Ribonuclease H is an enzyme that cuts the RNA strand of RNA–DNA hybrids. Here it is the target of a 91-residue minibinder.

Target sequence: MAKKKRFYVVWKGVVPGVYSTWDECKKNVQGFENALYKSFGSLEEAQHAFAENPWKHLNGKNSKKTSQKAGVDSPNSSEKIIKDSIAVDAACSGNPGLLEYRGVYVADGVEIFHVGPLEEGTNNIGEFLAIVHALALLKKNNDNTSIYSDSMNAIKWVAKKKCNTKLARSEKNQIVFDLIDRAEKWLNSHTYSNPILKWDTSGWGEIPADFGRK

Starting binder: QRLTRRERNQRIARILTRLSRRYFREMGIKAFAIVRPVEGGFALNLYRKGLQKEYRISASFARRIARIARREGYNAAYRRLARRLLRLLNQ

Predicted starting complex, target first:
Amino acid sequence: MAKKKRFYVVWKGVVPGVYSTWDECKKNVQGFENALYKSFGSLEEAQHAFAENPWKHLNGKNSKKTSQKAGVDSPNSSEKIIKDSIAVDAACSGNPGLLEYRGVYVADGVEIFHVGPLEEGTNNIGEFLAIVHALALLKKNNDNTSIYSDSMNAIKWVAKKKCNTKLARSEKNQIVFDLIDRAEKWLNSHTYSNPILKWDTSGWGEIPADFGRK
Amino acid sequence: QRLTRRERNQRIARILTRLSRRYFREMGIKAFAIVRPVEGGFALNLYRKGLQKEYRISASFARRIARIARREGYNAAYRRLARRLLRLLNQ
Repeated sequence: MAKKKRFYVVWKGVVPGVYSTWDECKKNVQGFENALYKSFGSLEEAQHAFAENPWKHLNGKNSKKTSQKAGVDSPNSSEKIIKDSIAVDAACSGNPGLLEYRGVYVADGVEIFHVGPLEEGTNNIGEFLAIVHALALLKKNNDNTSIYSDSMNAIKWVAKKKCNTKLARSEKNQIVFDLIDRAEKWLNSHTYSNPILKWDTSGWGEIPADFGRK
Repeated sequence: QRLTRRERNQRIARILTRLSRRYFREMGIKAFAIVRPVEGGFALNLYRKGLQKEYRISASFARRIARIARREGYNAAYRRLARRLLRLLNQ
């Protein structure tokens, strides 16, 4: 009873598992970023290969390894990182300079949004705009996901509904100030219950949204 | 307790959001998921690598998931939703 049938293991795809047709495997991996799959000549081989790989590595990433690598390995911290959250951050090449900001999902590091580069911004402006961008995205979807920022200034500015920058308005920074004006208008015209939390860099390491040296 | 249609749909959306986030987490798929009510059903919004994709979930299926969660628990609802998510994400 030799069968020519192939069995497909999907370790990373829409639904990880063992599939008996290419069509089912293709549906799992087509368009999926960083998909991991492979075919095998027997069901036993496929089931063995599936059992060895994804769950061991993925469990560590989702709880311990990701937290430890992101600096969550902080035995002196009295608070745990909320994984089901958005972390935001900004980078700027000067004061003022080229500004960008982004938000990532803390649980897995996926980038949710990225804005920039924008001319003639500052880091504090970017951190303010990043928080409001996340709030607006979540409000549009009626979602109460928590937001982390490592900037106390930005957190305070959002609480006061005012980007308290000392940067003067100019022709070169019109886009930056248009964003500020829209963010302040949004804060003054909406309510939200999303926690806006300080990322504990000293206890947890760099915020997941960090741009590195920018 | 009597809920408006809007309140009922928001509750269903929160259940679907929770289960969808569990799905992507347990499958090792890097994605941020939100489900919201839309006209005629629900929309699953996925954010990955700065891109957003929207998938539709019928009102009847969404209500079935919520009913399963209430009657049989969230693990049963999750298993049923995972099969549907496979089809939706491969379209």

The site combines a hydrophobic patch on the target (Ile86, Tyr105, Ile112, Leu137 and Leu138) with a polar rim that includes Asp84, Asp108 and the stretch from Asn141 to Thr145. All structures and outcomes come from computer predictions, and none is measured.

## Mutant 1: Q10N + F32W + A82D

Q10N + F32W + A82D ranks far lower than the starting design, and yields no reliable complex. In the starting binder, Phe32 on the first strand rests against the target's Ile86, Tyr105, Ile112, Leu138 and Thr145. The binder's Gln10 hydrogen-bonds to target Asn142, while Ala82 has no steady contact. Tryptophan may crowd the patch, but the edits cannot be separated.

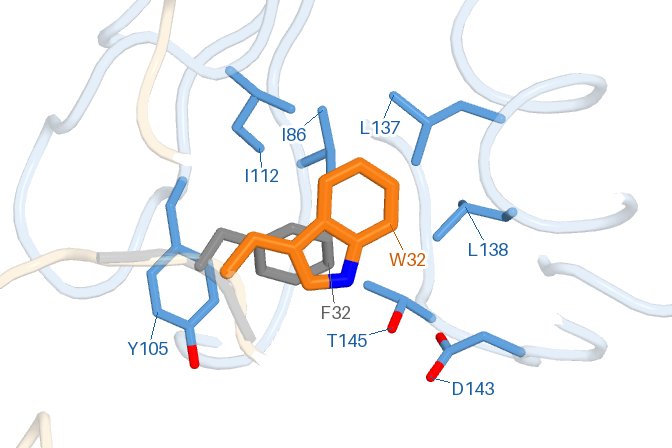
F32W overlaid on the earlier pose near Ile86, Tyr105 and Ile112, with the old side chain gray, the new one orange and target residues blue. Each close-up shows one of several predicted models, with close polar atoms joined by dashes; the text follows the consensus of the predictions, so the two can differ.

## Mutant 2: F32Y

With F32Y, predicted affinity decreases sharply. The new hydroxyl allows hydrogen bonds to the target's Asp143 and Thr145, but the ring leaves Leu138. The binder shifts, and its Gln10 loses target Asn142. In this setting, the polar gains apparently fail to repay those losses.

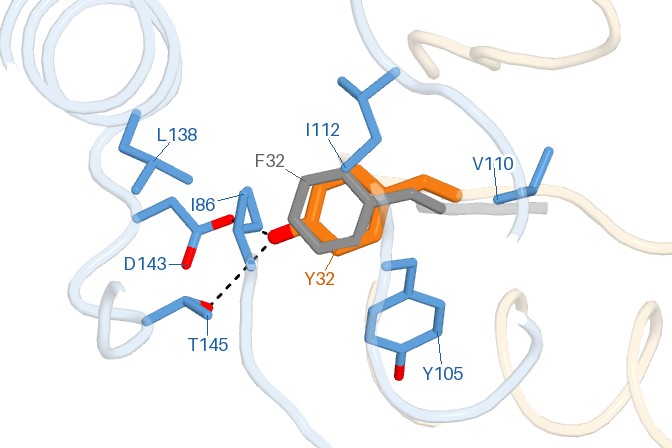
F32Y with the target's Tyr105, Leu138, Asp143 and Thr145.

## Mutant 3: F32K

F32K is a much poorer predicted binder, with no dependable placement on the target. A flexible, charged lysine is probably ill suited to the greasy surface that the ring covered.

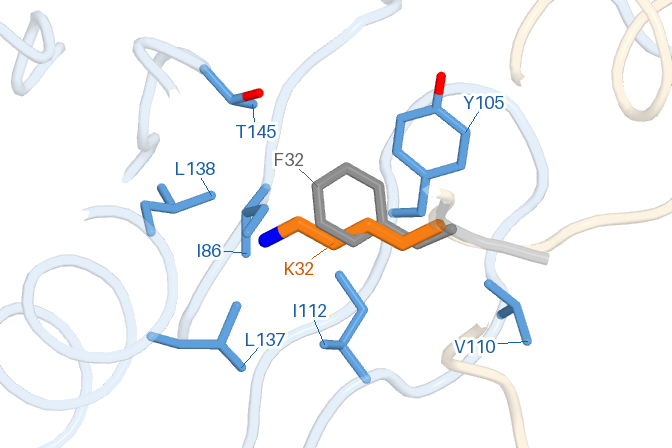
F32K overlaid on the earlier pose near the target's Ile86, Tyr105 and Ile112.

## Mutant 4: F32R + I34V + L86E

F32R + I34V + L86E ranks far lower, again without a trustworthy complex. Arginine may bring the same problem as lysine. Valine also shortens the binder's Ile34, which lay against target Asn141 and Asp143, while the binder's Leu86 had no steady contact.

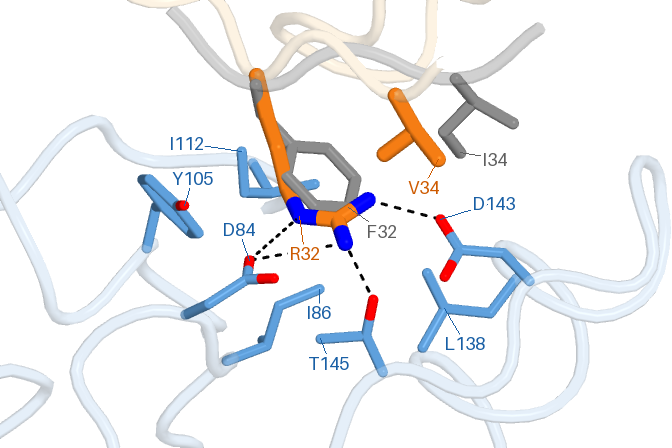
F32R and I34V with the target's Ile86, Tyr105, Leu138 and Asp143.

## Mutant 5: A31V

A31V leaves predicted affinity about the same. This binder loop residue gives up its backbone hydrogen bond to target Asp108 and only grazes the surface. As the binder shifts, its Arg21 and Arg48 gain packing on target Asp84 and Val110, perhaps offsetting hydrogen bonds lost here and elsewhere.

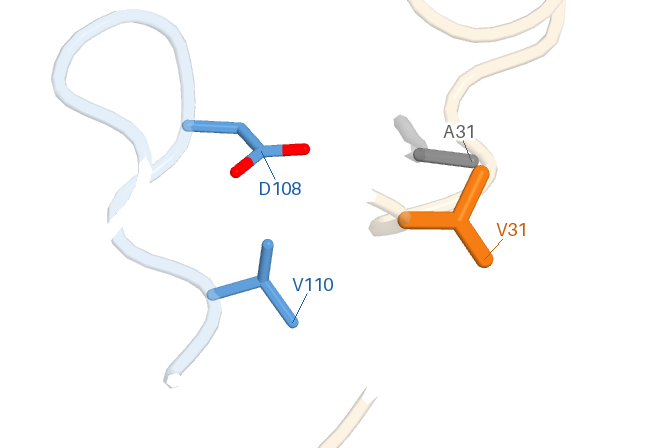
A31V beside the target's Asp108 and Val110.

## Mutant 6: Y23K + F32W + R36W

Y23K + F32W + R36W is a far poorer predicted binder. Trp32 covers the target's hydrophobic patch, and binder position 36 trades target Asn141 for Leu137 and Lys140. Position 23 stays out of contact. The binder moves, breaking its Arg21 salt bridge to target Asp84 and its Gln10 bond to Asn142, so the added bulk may come at the rim's expense.

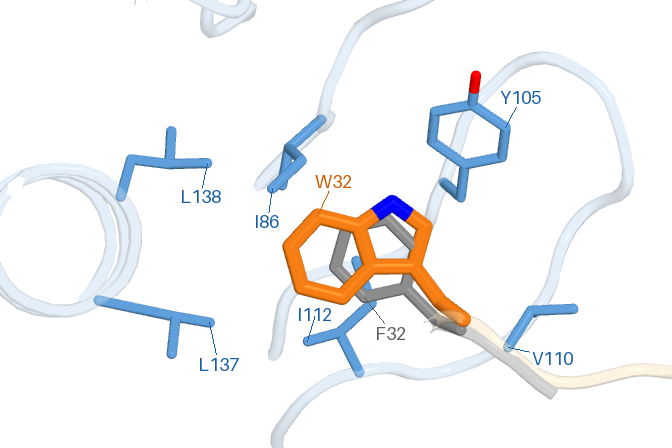
F32W, with the old binder overlaid on the new pose, near the target's Ile112, Leu137 and Leu138.

## Mutant 7: I29Q + A31L + F32V

Predicted affinity decreases steeply with I29Q + A31L + F32V, and the binder finds no convincing position. Its Ile29 only brushed target Asp108, to which Ala31 was hydrogen-bonded. Valine may be too small to replace the Phe32 ring, though the loop edits could also contribute.

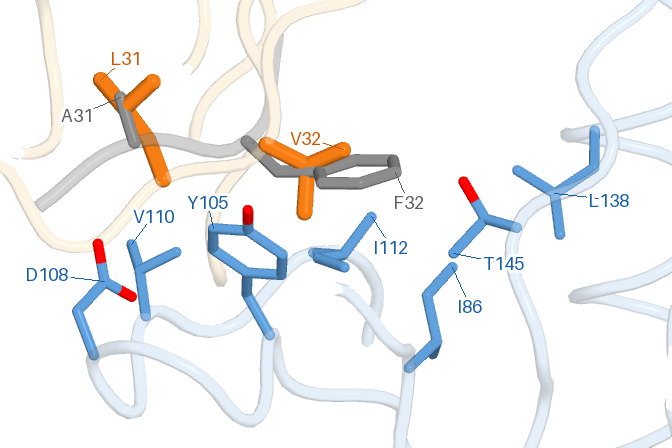
F32V and A31L overlaid on the earlier pose near the target's Tyr105, Asp108 and Ile112.

## Mutant 8: I34H

I34H ranks far lower and gives no credible complex. The binder's Ile34 lay against target Asn141 and Asp143, close to Leu137 and Leu138. A rigid, polar ring may fit that space badly.

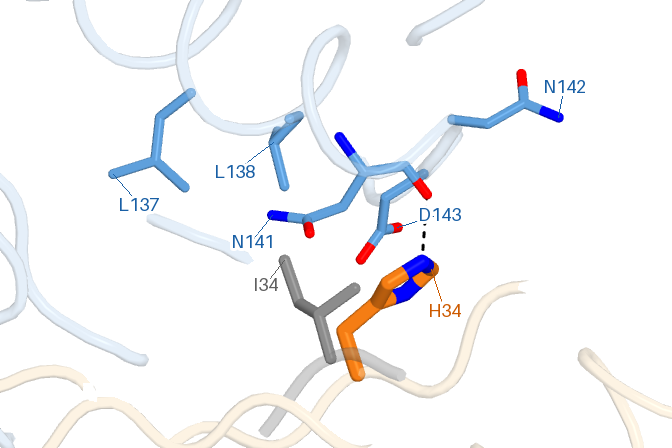
I34H with the target's Leu137, Leu138, Asn141 and Asp143.

## Mutant 9: I34M

I34M is a better predicted binder and becomes the best design so far. In a shifted pose, methionine keeps the target's Asn141 and Asp143 and also reaches Leu137 and Leu138. Its longer, flexible, nonpolar chain seems to collect packing that branched isoleucine misses. Later mutants carry this edit.

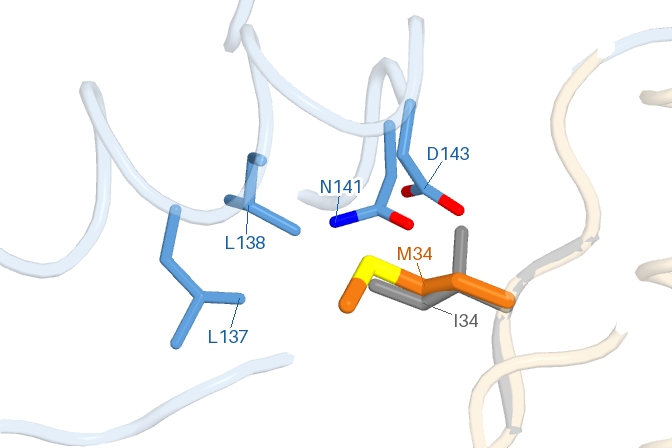
I34M, with the old binder overlaid on the new pose, near the target's Leu137, Leu138 and Asn141.

## Mutant 10: E72Q

E72Q ranks about level with the best design so far and is not kept. The pose moves, but neither side chain on the binder's second helix steadily touches the target, so this charge seems to matter little.

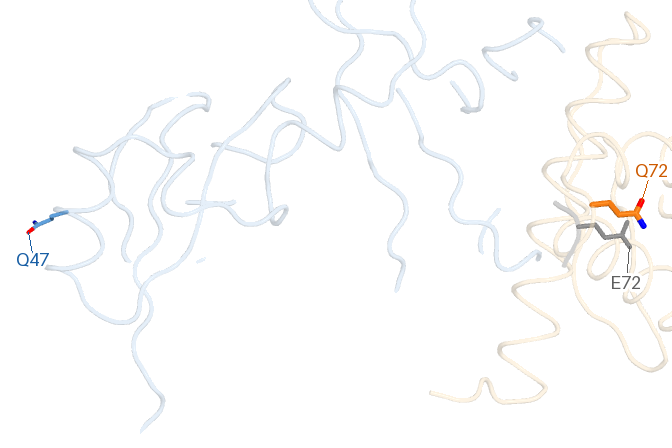
E72Q with the target's Gln47.

## Mutant 11: R14N + E26R + N75L

For R14N + E26R + N75L, predicted affinity is essentially unchanged, and the edits are dropped. The binder's Arg14 only skimmed target Asn142 and Asn144, and none of the new residues makes steady contact. Binder Arg36 gains a hydrogen bond to target Asn141, without evident benefit.

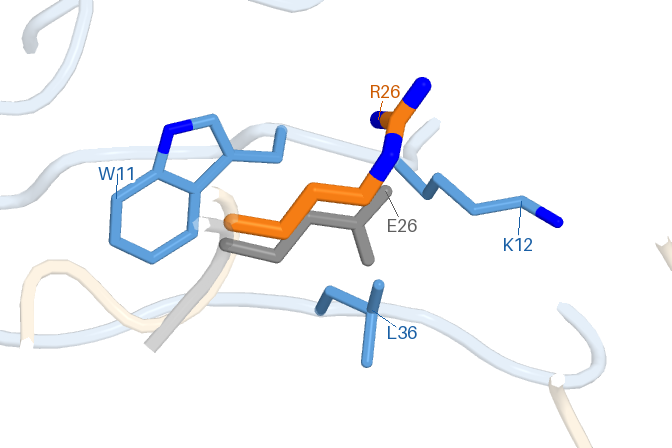
E26R, with the old binder overlaid on the new pose, near the target's Trp11, Lys12 and Leu36.

## Mutant 12: T17S + F32Y + L86A

T17S + F32Y + L86A ranks higher and becomes the best design so far, with all three edits carried forward. Tyr32 again leaves target Leu138 and hydrogen-bonds to Asp143 and Thr145. Ser17 loses a faint contact with Asp143, and binder position 86 remains out of contact. In the shifted pose, the binder's Arg11 forms a salt bridge with target Glu24, and its Gln10 and Arg14 gain hydrogen bonds to Asn142.

Why does the outcome differ from mutant 2? Met34 now covers target Leu138, which may free tyrosine to reach the rim. That remains an inference, since the other two edits arrive with it.

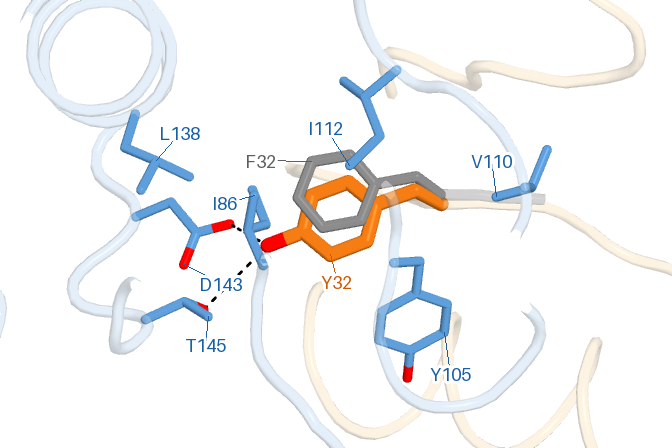
F32Y, with the old binder overlaid on the new pose, near the target's Leu138, Asp143 and Thr145.

## Mutant 13: R18Q

R18Q decreases predicted affinity. From the binder's first helix, Arg18 formed a salt bridge with target Asp84, hydrogen-bonded to Asn144 and Thr145, and lay against Val15 and Pro16. Glutamine loses all of this and instead touches the target's own Phe32. Arginine's charge and reach both appear useful here.

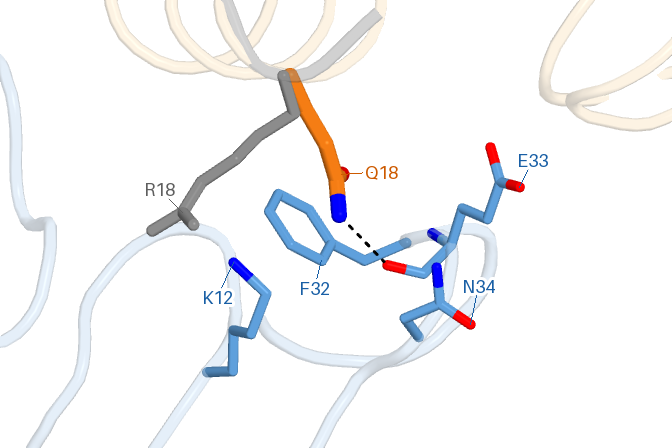
R18Q, with the old binder overlaid on the new pose, near the target's Lys12, Phe32, Glu33 and Asn34.

## Mutant 14: R25W + P37R + R70H

R25W + P37R + R70H is a poorer predicted binder. Position 25 swaps a hydrogen bond to target Tyr105 for packing on Lys83 and Ala107, and position 37 loses target Asn142. His70 gains a backbone hydrogen bond to target Lys27, but the binder's Gln10 and Arg18 lose bonds to Asn142 and Thr145. No single edit can be blamed.

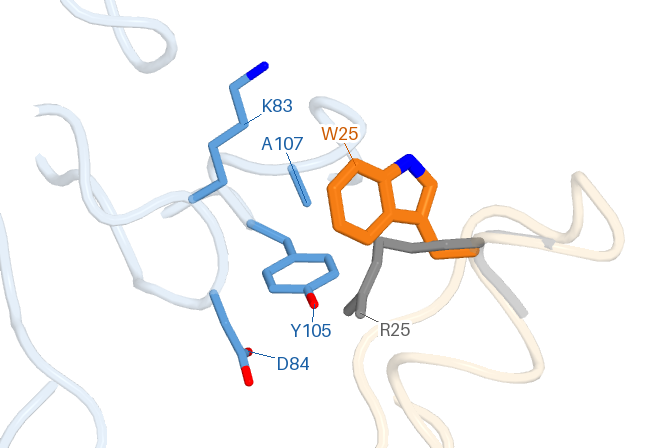
R25W with the target's Lys83, Asp84, Tyr105 and Ala107.

## Mutant 15: K30P

K30P ranks far lower. The binder's Lys30 lay along target Asp108 and Val110, whereas proline hardly reaches Val110. The pose changes, and the Arg11 salt bridge to target Glu24 breaks. Proline removes a long, positive side chain and stiffens the loop, and either could matter.

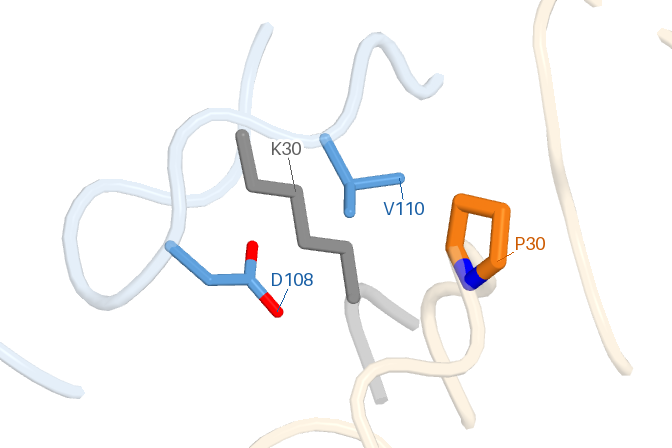
K30P beside the target's Asp108 and Val110.

## Mutant 16: R25Q + Y32T + M34L

With R25Q + Y32T + M34L, predicted affinity decreases greatly, and no reliable complex emerges. The edits remove the arginine bonded to target Tyr105, the ring on the hydrophobic patch and the methionine on Leu137 and Leu138. These shorter replacements may leave the interface underfilled.

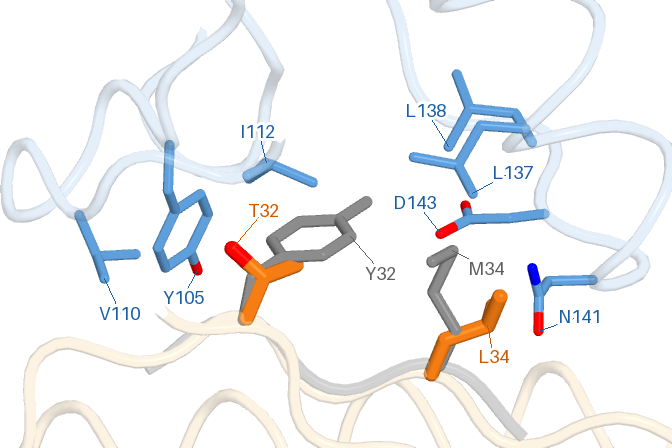
Y32T and M34L overlaid on the earlier pose near the target's Tyr105, Ile112 and Leu138.

## Mutant 17: K30Y

K30Y is a much poorer predicted binder. Tyrosine keeps target Val110 and hydrogen-bonds to Lys12, but leaves Asp108. The binder shifts, and its first helix loses the Glu24 salt bridge and packing on target Val15. Together with proline, this suggests that lysine beside the acidic Asp108 helps hold the pose.

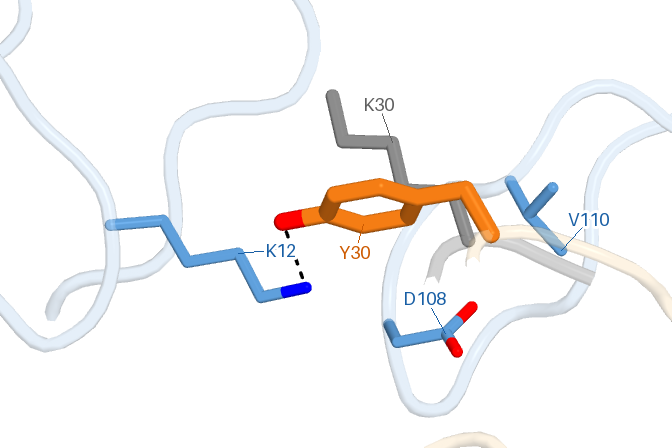
K30Y, with the old binder overlaid on the new pose, near the target's Lys12, Asp108 and Val110.

## Mutant 18: R21M + R48H + Y74F

R21M + R48H + Y74F ranks far lower, with no settled binding position. The binder's Arg21 formed salt bridges with target Asp84 and Asp143, which methionine cannot do. Arg48 only grazed target Val110, and Tyr74 rested on Val14, Val15, Lys27 and Asn28. The lost salt bridges are a plausible cause, though untested alone.

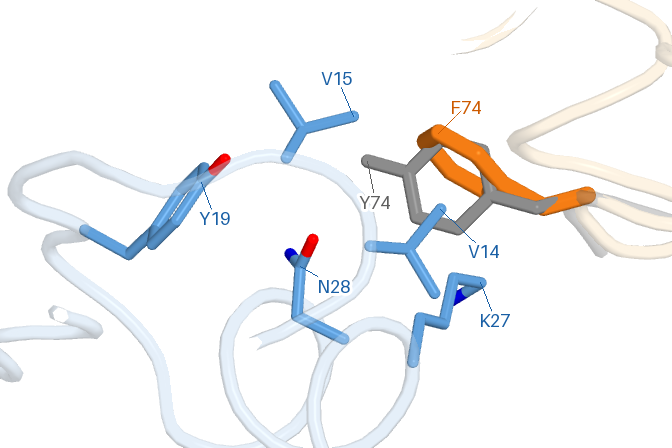
Y74F overlaid on the earlier pose near the target's Val14, Val15, Lys27 and Asn28.

## What the target wants

The best design overall is mutant 12, which carries T17S + F32Y + I34M + L86A. It ranks far higher than the starting design, and its interface is predicted with confidence.

Final binder: QRLTRRERNQRIARILSRLSRRYFREMGIKAYAMVRPVEGGFALNLYRKGLQKEYRISASFARRIARIARREGYNAAYRRLARRLARLLNQ

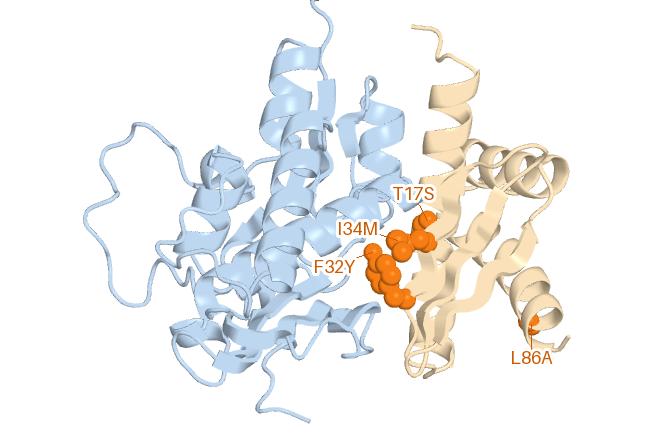
The final complex, with the target pale blue, the binder pale orange and side chains that differ from the start as orange spheres.

The predictions favor an aromatic ring at binder position 32, over the target's Ile86, Tyr105 and Ile112, and a flexible, nonpolar methionine at 34, reaching Leu137 and Leu138. Tyrosine at 32 adds hydrogen bonds to the rim, but helps only as part of a combination built on Met34. Every mutant with tryptophan, a charged residue or a small one at 32 ranks far lower, as does histidine at 34.

Around that core, the predictions favor long, positive side chains facing the target's acids: Arg18 at Asp84, Lys30 beside Asp108 and, on less direct evidence, Arg21 at Asp84 and Asp143. They argue against glutamine at 18 and proline or tyrosine at 30, and more generally against gaining a local contact at the cost of the first helix's hold on the polar rim.